The target is an EnvC family murein hydrolase activator from Pseudomonadota: DDARTKWDGVMISSSAGSQVHAVHGGRVVFADWLRGAGLLVILDHGNGFLSLYGHNQTLLKSAGDVVKAGESISTVGNSGGQDTPALYFAIRQQGHPSDPAQWCRAQG

The starting binder is a 116-residue nanobody: EVKLVESGGGLVQPGGSLRLSCAASGSLSIFAVIGWYRQTPGKQRDLVADINYLGTTNYGDSVKGRFTISRDNTKNTVYLQMNSLKPEDTAVYYCYGRTWIDEEYWGQGTQVTVSS

In silico complex, binder last:
């Protein structure tokens, strides 16, 4: 089956070390290494919404931290097997993938 | 990588109870959802119970009210308390976890046999 794996996110090219910003206020529910995602931050925004930020170079937050929209949470990297620096970004609603392009487009 | 190891299975009489444990070799925090499936020979694996990162639980219809799933993050262990067991609950019970990026992990399974 050559159907693509069910990726629910996008890769956003950027320079290594560039700051990654929270798309919305929330609480950090995961901030650690995960096989397949590298250094990963996950924010819980309430109402079943989560945002995921993967392949980071460094993590600036820890699980339990509260963040505001626009706050720096990590830096861009290529951790977990990336060839070039880029941010993995995804939105989940109630544990299901949501279209992240909607969020990226609405913000600019 | 992380391994899931079940224990607590065995032979029990109808109406009895068992408590299954699923020990993870690493932090449970990597799992968005973790829980239990069961399988009888010749049939597909059926959901028994799972629990998500918020503590929200989900149960198969045939076990609601009789089984309770819980987790202990300090011991990296998930439990299934099985009460009022019936012969129909006889199966191999598998611990199952799904990570934040949908990578799936399965234990080796533990046999539960309910027989008089």
């Amino acid at each position: 089956d050559d159907a693509r794996t069910k990726w629910d996110g996008v890769m956003i090219s950027s320079s290594a070390g560039s700051q990654v910003h929270a798309v919305h206020g929330g609480r950090v529910v995961f901030a650690d290494w995960l096989r397949g995602a590298g250094l990963l931050v996950i924010l819980d925004h309430g109402n079943g919404f989560l945002s995921l930020y993967g392949h980071n170079q460094t993590l600036l937050k820890s699980a339990g931290d509260v963040v505001k929209a626009g706050e720096s949470i990590s830096t861009v990297g290529n951790s977990g097997g990336q060839d070039t620096p880029a941010l993995y970004f995804a939105i989940r609603q109630q544990g299901h993938p949501s279209d992240p392009a909607q969020w990226c487009r609405a913000q600019g | 990588e992380v391994k899931l190891v079940e224990s607590g299975g065995g032979l029990v009489q109808p109406g009895g109870s068992l408590r299954l444990s699923c020990a993870a070799s690493g932090s449970l925090s990597i799992f968005a959802v973790i829980g239990w499936y069961r399988q009888t020979p010749g049939k597909q694996r059926d959901l028994v119970a799972d629990i998500n990162y918020l503590g929200t639980t989900n149960y198969g219809d045939s076990v609601k009210g009789r089984f309770t799933i819980s987790r202990d993050n300090t011991k990296n262990t998930v439990y299934l308390q099985m009460n009022s067991l019936k012969p129909e609950d006889t199966a191999v019970y598998y611990c199952y976890g799904r990570t934040w990026i949908d990578e799936e992990y399965w234990g080796q399974g533990t046999q539960v046999t309910v027989s008089s």

The site combines hydrophobic strand residues of the target, including F30, L34, I42 and L50, with its charged R35 and R92. The binder's CDR1 lies against target F30, CDR2 reaches target L50, and CDR3 spans the hydrophobic surface and both arginines. Numbering is sequential along each chain and follows no antibody scheme. All structures and outcomes are computed, not measured. Each variant is compared with the baseline, the best design so far, and its replacements are discarded unless stated otherwise.

## Variant 1: T99I and Y105R

In CDR3, T99 rests on target L34 and Y105 hydrogen-bonds to target R35. With T99I and Y105R, predicted binding falls steeply. No reliable pose emerges, so the contacts cannot show which replacement is responsible.

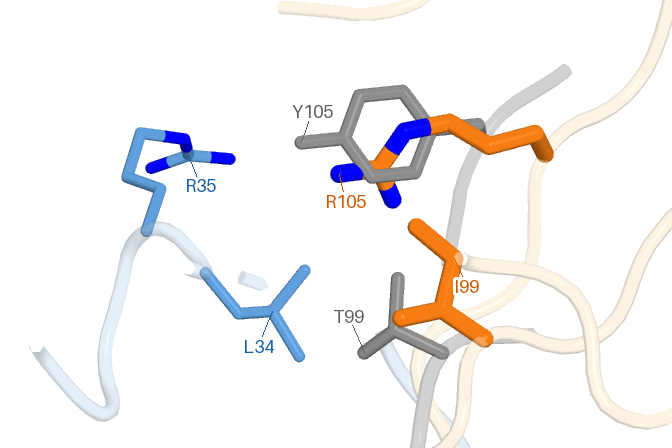
T99I and Y105R near target L34 and R35, with old side chains gray, new ones orange and target residues blue. Dashes in these pictures mark polar contacts in a single prediction; the discussion ignores those that don't recur across predictions.

## Variant 2: I30F

I30 in CDR1 lies against target F30 and L34. In the model, I30F seems to hurt binding. The phenylalanine keeps both partners, so the contacts leave the loss unexplained.

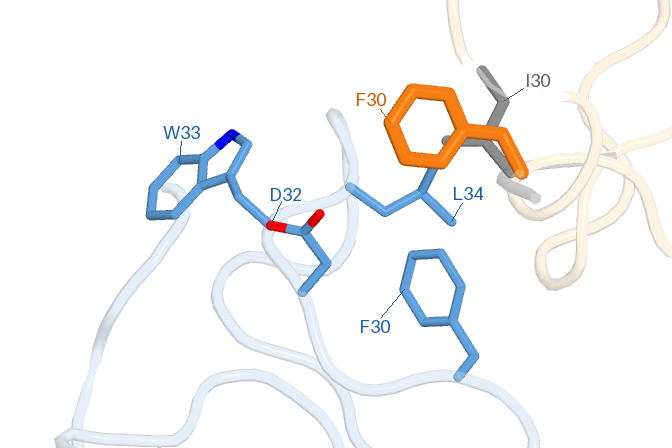
I30F beside target F30, D32, W33 and L34.

## Variant 3: S29H

S29 in CDR1 touches target F30. With S29H, the binder is expected to bind about as tightly. Histidine meets target V29 in a shifted pose, where binder Y53 gains hydrogen bonds to the target backbone and binder W100 loses hydrophobic contacts. These changes may cancel.

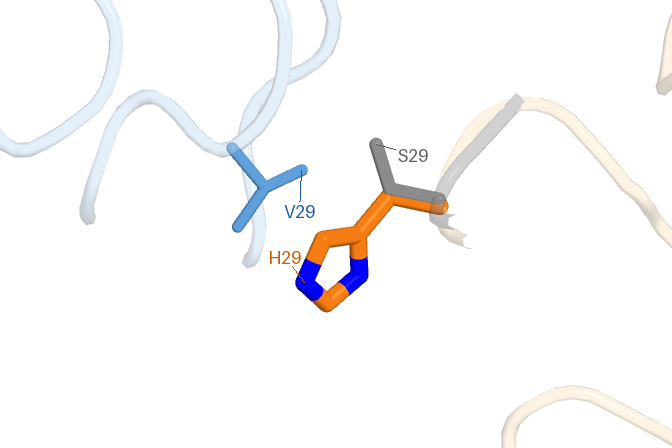
S29H near target V29, with the old binder laid onto the new pose.

## Variant 4: E103Y

E103 in CDR3 forms a salt bridge with target R35. Introducing E103Y increases predicted affinity, and the variant becomes the baseline. Tyrosine lies against target R35 and G36, while the binder's framework residue E1 takes over the salt bridge. The interface thus appears to gain packing without giving up charge pairing.

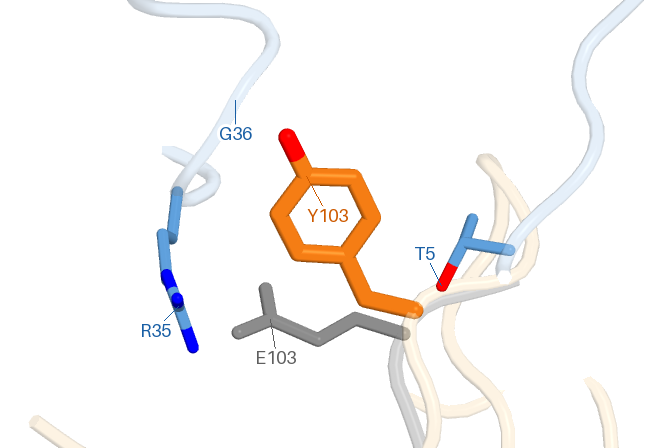
E103Y beside target T5, R35 and G36.

## Variant 5: S29Y and Y103L

Binder S29 touches target F30, and binder Y103 covers target R35 and G36. Applied together, S29Y and Y103L are predicted to be detrimental. Leucine hardly reaches those residues, and the new tyrosine meets target V29 as the pose shifts. Lost packing at position 103 is a plausible cause, though it is not isolated.

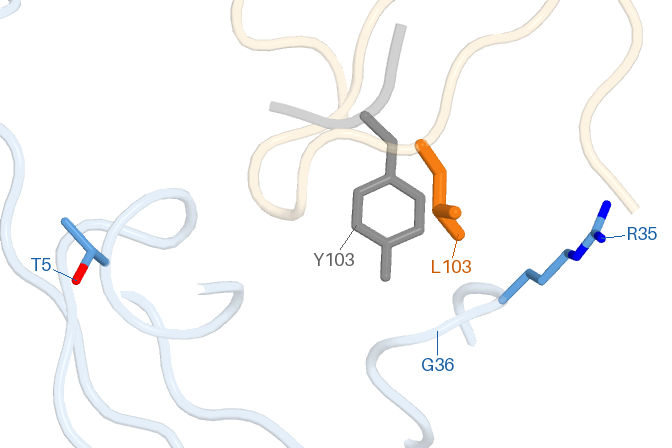
Y103L beside target T5, R35 and G36.

## Variant 6: W100E

W100 in CDR3 sits on target F30, L34, I42 and L50. W100E moves predicted binding downward. In a shifted pose, glutamate retains target L50 and forms a salt bridge with target R92, while binder D102 loses its own. Exchanging one charge pair for another probably cannot repay the loss of a large hydrophobic ring.

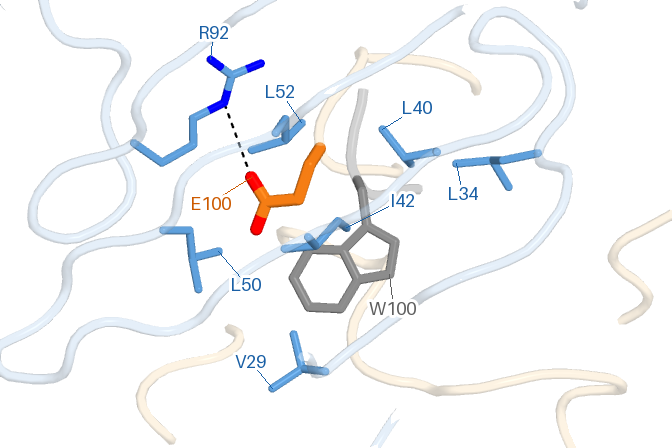
W100E among target L34, I42, L50, L52 and R92.

## Variant 7: S29H with Y103 present

Binder S29 still touches target F30 in this baseline. S29H seems neutral for modelled binding. Histidine again moves to target V29, and new hydrogen bonds from binder Y53 may again offset packing lost by binder W100.

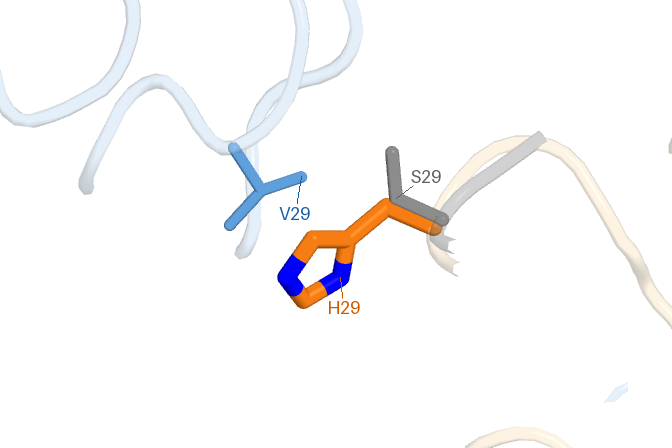
S29H near target V29, with the old binder superposed on the new pose.

## Variant 8: L54W

L54 in CDR2 only grazes target D44. With L54W, the binder is expected to bind far more tightly, and this becomes the baseline. Tryptophan contacts target G48, L50, Q93 and Q94, probably covering surface that leucine cannot reach.

The pose also shifts. Binder Y53 hydrogen-bonds to target D44 and binder S29 to the backbone of target V29, while binder W100 leaves target F30 and L34. The benefit may therefore come partly from reseating the neighbouring loops.

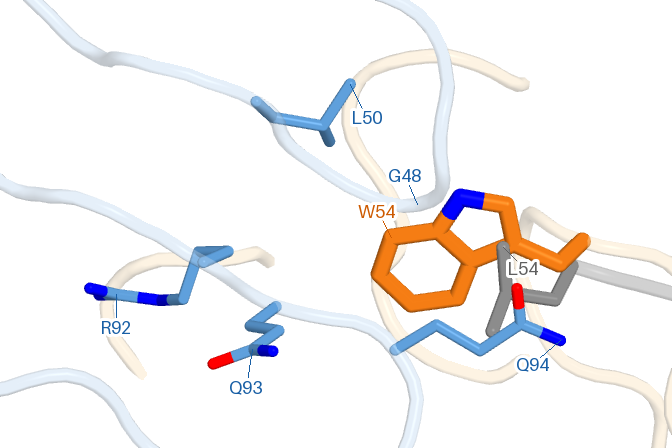
L54W near target G48, L50, Q93 and Q94, with the old binder laid onto the new pose.

## Variant 9: S29G and I30Y

In CDR1, S29 now bonds to the backbone of target V29, and I30 contacts target F30 and L34. Introducing S29G and I30Y sharply decreases predicted affinity. Tyrosine adds a hydrogen bond to target D32, but glycine loses the hold on target V29, and binder Y53 leaves target D44 and L50 as the pose moves. Either replacement could cause this displacement.

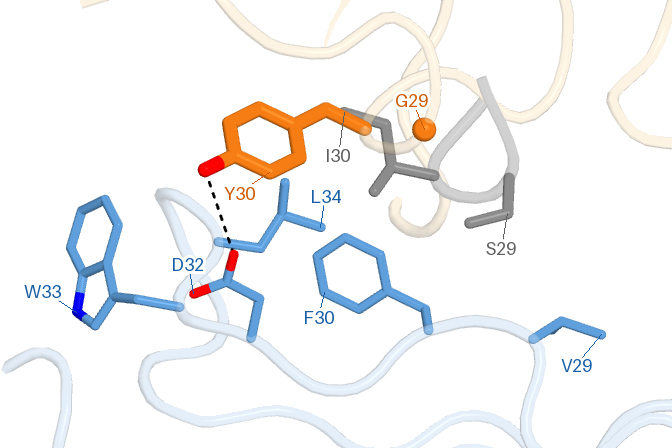
S29G and I30Y near target V29, F30, D32 and L34.

## Variant 10: S27M and W54R

S27 in CDR1 skims target V29 and F30, while binder W54 covers target G48, L50, Q93 and Q94. The pair S27M and W54R is predicted to be strongly detrimental. Methionine makes little contact. Arginine forms a salt bridge with target D44, which loses its hydrogen bond to binder Y53 in the altered pose. Removal of the tryptophan is the likelier cause, although the pair is not separated.

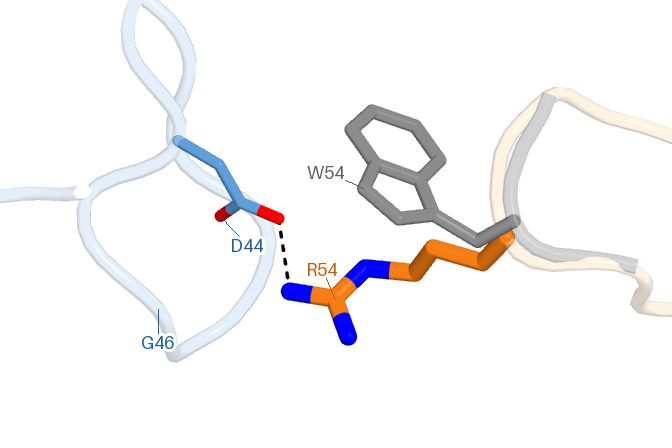
W54R near target D44 and G46, with the old binder superposed on the new pose.

## Variant 11: W100Y

Binder W100 now rests on target L50, L52 and R92, with a backbone hydrogen bond to that arginine. Under W100Y, predicted binding declines. Tyrosine preserves these interactions and adds target I42, so the contacts do not explain the result. The larger indole may simply fill the space better.

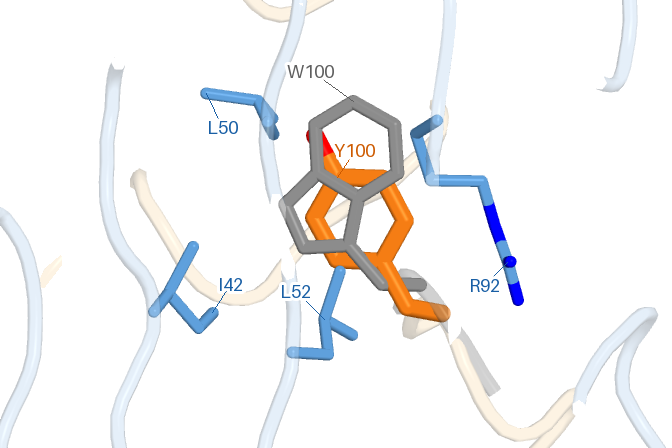
W100Y among target I42, L50, L52 and R92.

## Variant 12: A32S and D102Y

A32 in CDR1 has no stable target contact, and D102 in CDR3 only brushes target R4 and T5. Together, A32S and D102Y seem to help computed binding, and both enter the baseline. Tyrosine lies against target R4 and W7 and hydrogen-bonds to target D8, while binder Y103 also gains target W7. Serine remains without a steady partner. Replacing an acid near target D8 with an aromatic hydrogen-bond donor plausibly helps, but neither replacement is tested alone.

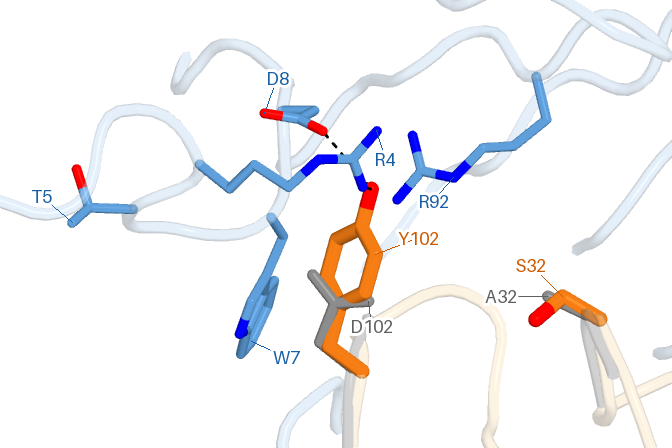
D102Y and A32S, with target R4, W7, D8 and R92.

## Variant 13: Y103T

Binder Y103 contacts target W7, R35 and G36. With Y103T, the binder is expected to bind far less tightly. Threonine keeps only a glancing contact with target R35, suggesting that a long, flat side chain is needed to span these target loops.

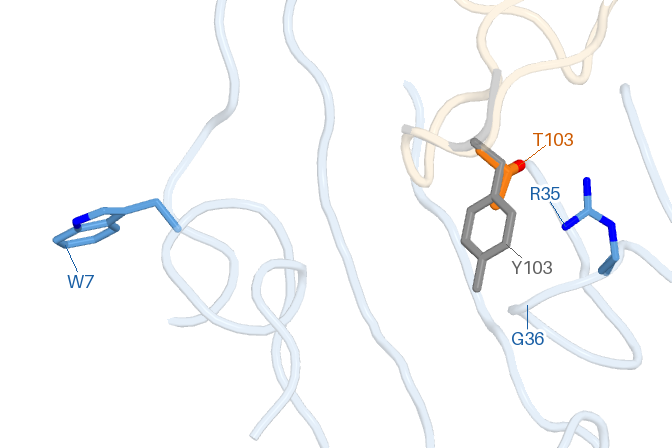
Y103T beside target W7, R35 and G36.

## Variant 14: Y53L

Y53 in CDR2 lies against target D44 and L50 and hydrogen-bonds to the aspartate. Introducing Y53L greatly lowers predicted affinity. Leucine retains only target L50. Hydrophobic contact alone appears insufficient, probably because leucine has no hydroxyl to offer the carboxylate.

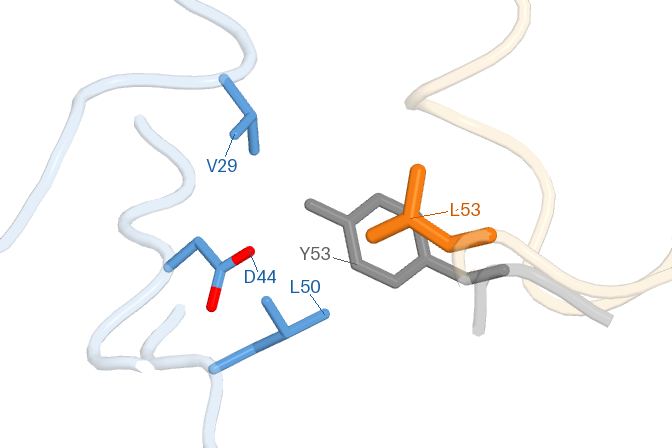
Y53L near target V29, D44 and L50.

## Variant 15: Y53E and I101L

Binder Y53 engages target D44 and L50, while I101 in CDR3 sits among target W7, G36, A37 and Y88. Applied to this baseline, Y53E and I101L are predicted to be highly detrimental. The pose shifts, leucine trades target W7 for L34, and glutamate loses both of the tyrosine's partners. Repulsion from target D44 may contribute, while the separate effect of I101L is unknown.

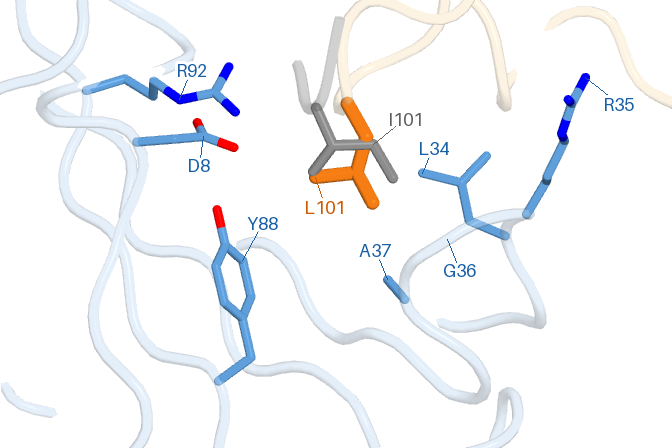
I101L among target L34, G36, A37 and Y88.

## Variant 16: Y53V and W54Y

In CDR2, Y53 holds target D44 and L50, and W54 meets target G48, Q93 and Q94. With Y53V and W54Y, predicted binding drops steeply. The new tyrosine retains target G48 and Q94 and hydrogen-bonds to the glycine backbone, but valine finds no stable partner. As with Y53L, losing target D44 may account for much of the decline.

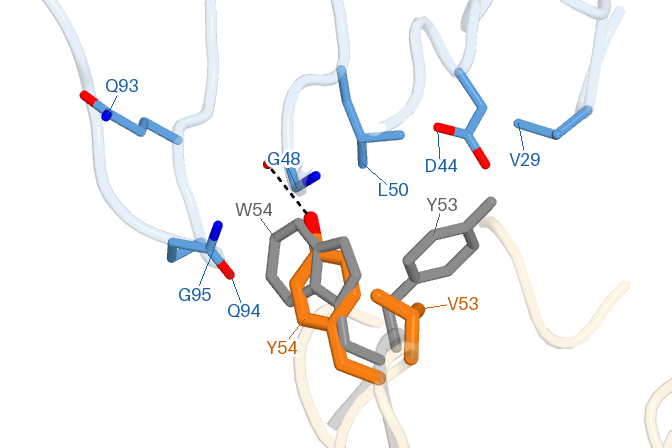
Y53V and W54Y near target D44, G48, L50, Q93 and Q94.

## Variant 17: W100D

Binder W100 lies on target L50, L52 and R92. In the model, W100D seems to hurt binding severely. Aspartate touches target L52 and forms a salt bridge with target R92, but the pose moves, and binder I101 and Y103 both lose target W7. As with glutamate, charge appears a poor substitute for bulk.

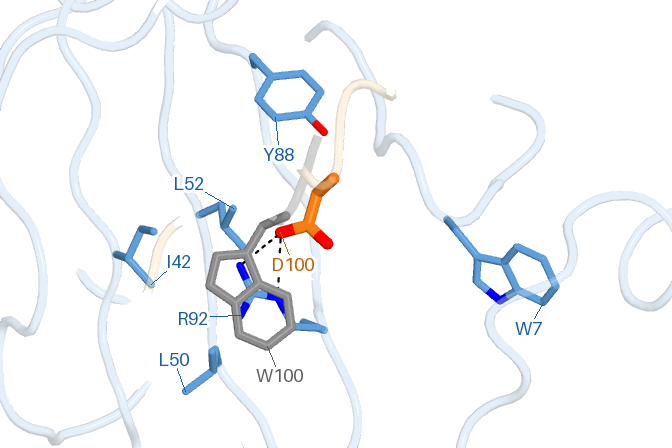
W100D near target W7, L50, L52 and R92.

## Variant 18: S27Y

Binder S27 scarcely reaches target V29 and F30. With S27Y, the binder is expected to bind about as tightly, and the baseline stands. Tyrosine contacts target F30 and A63, perhaps too peripherally to matter.

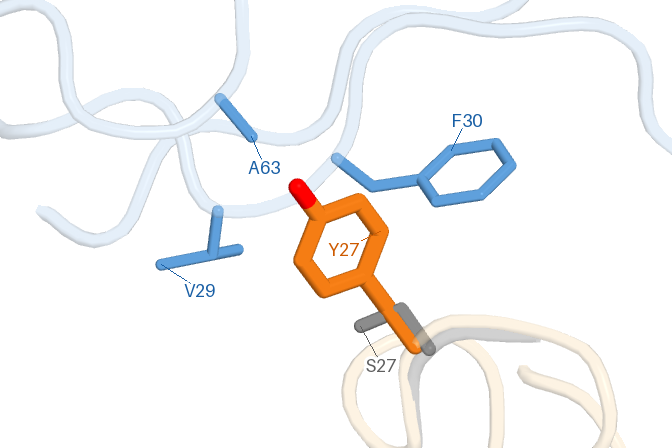
S27Y near target V29, F30 and A63.

## What the target favors

The best design carries A32S, L54W, D102Y and E103Y. Its interface is confidently modelled, and it is predicted to bind far better than the starting nanobody.

Its sequence is: EVKLVESGGGLVQPGGSLRLSCAASGSLSIFSVIGWYRQTPGKQRDLVADINYWGTTNYGDSVKGRFTISRDNTKNTVYLQMNSLKPEDTAVYYCYGRTWIYYEYWGQGTQVTVSS

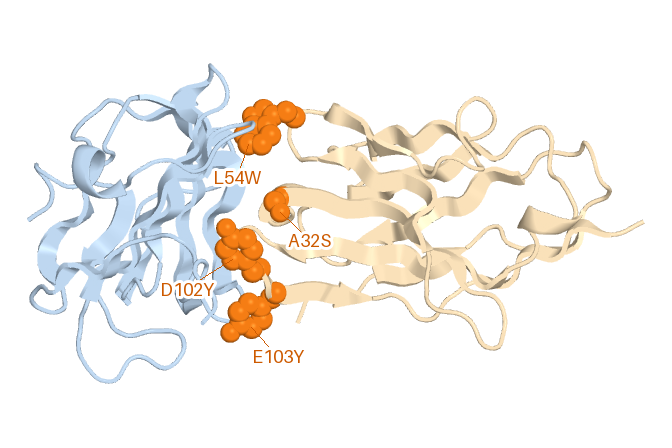
The final complex, with the target pale blue, the binder pale orange and side chains that differ from the start as orange spheres.

The predictions favor aromatic side chains across CDR2 and CDR3. In CDR2, Y53 supplies both packing and a hydrogen bond to target D44, while W54 covers target G48, Q93 and Q94. In CDR3, position 100 prefers tryptophan, even to tyrosine, over target L50, L52 and R92. Binder I101 provides aliphatic contact around target A37 and Y88, and binder Y103 spans target W7, R35 and G36. Binder Y102, favored in combination with A32S, extends the interface to target R4 and D8.

Added bulk in CDR1 brings no predicted gain, so serine at 29 and isoleucine at 30 are reasonable to keep. The predictions argue against acids at binder position 100, smaller nonaromatic residues at 53 or 103, and exchanging aromatic packing for a salt bridge.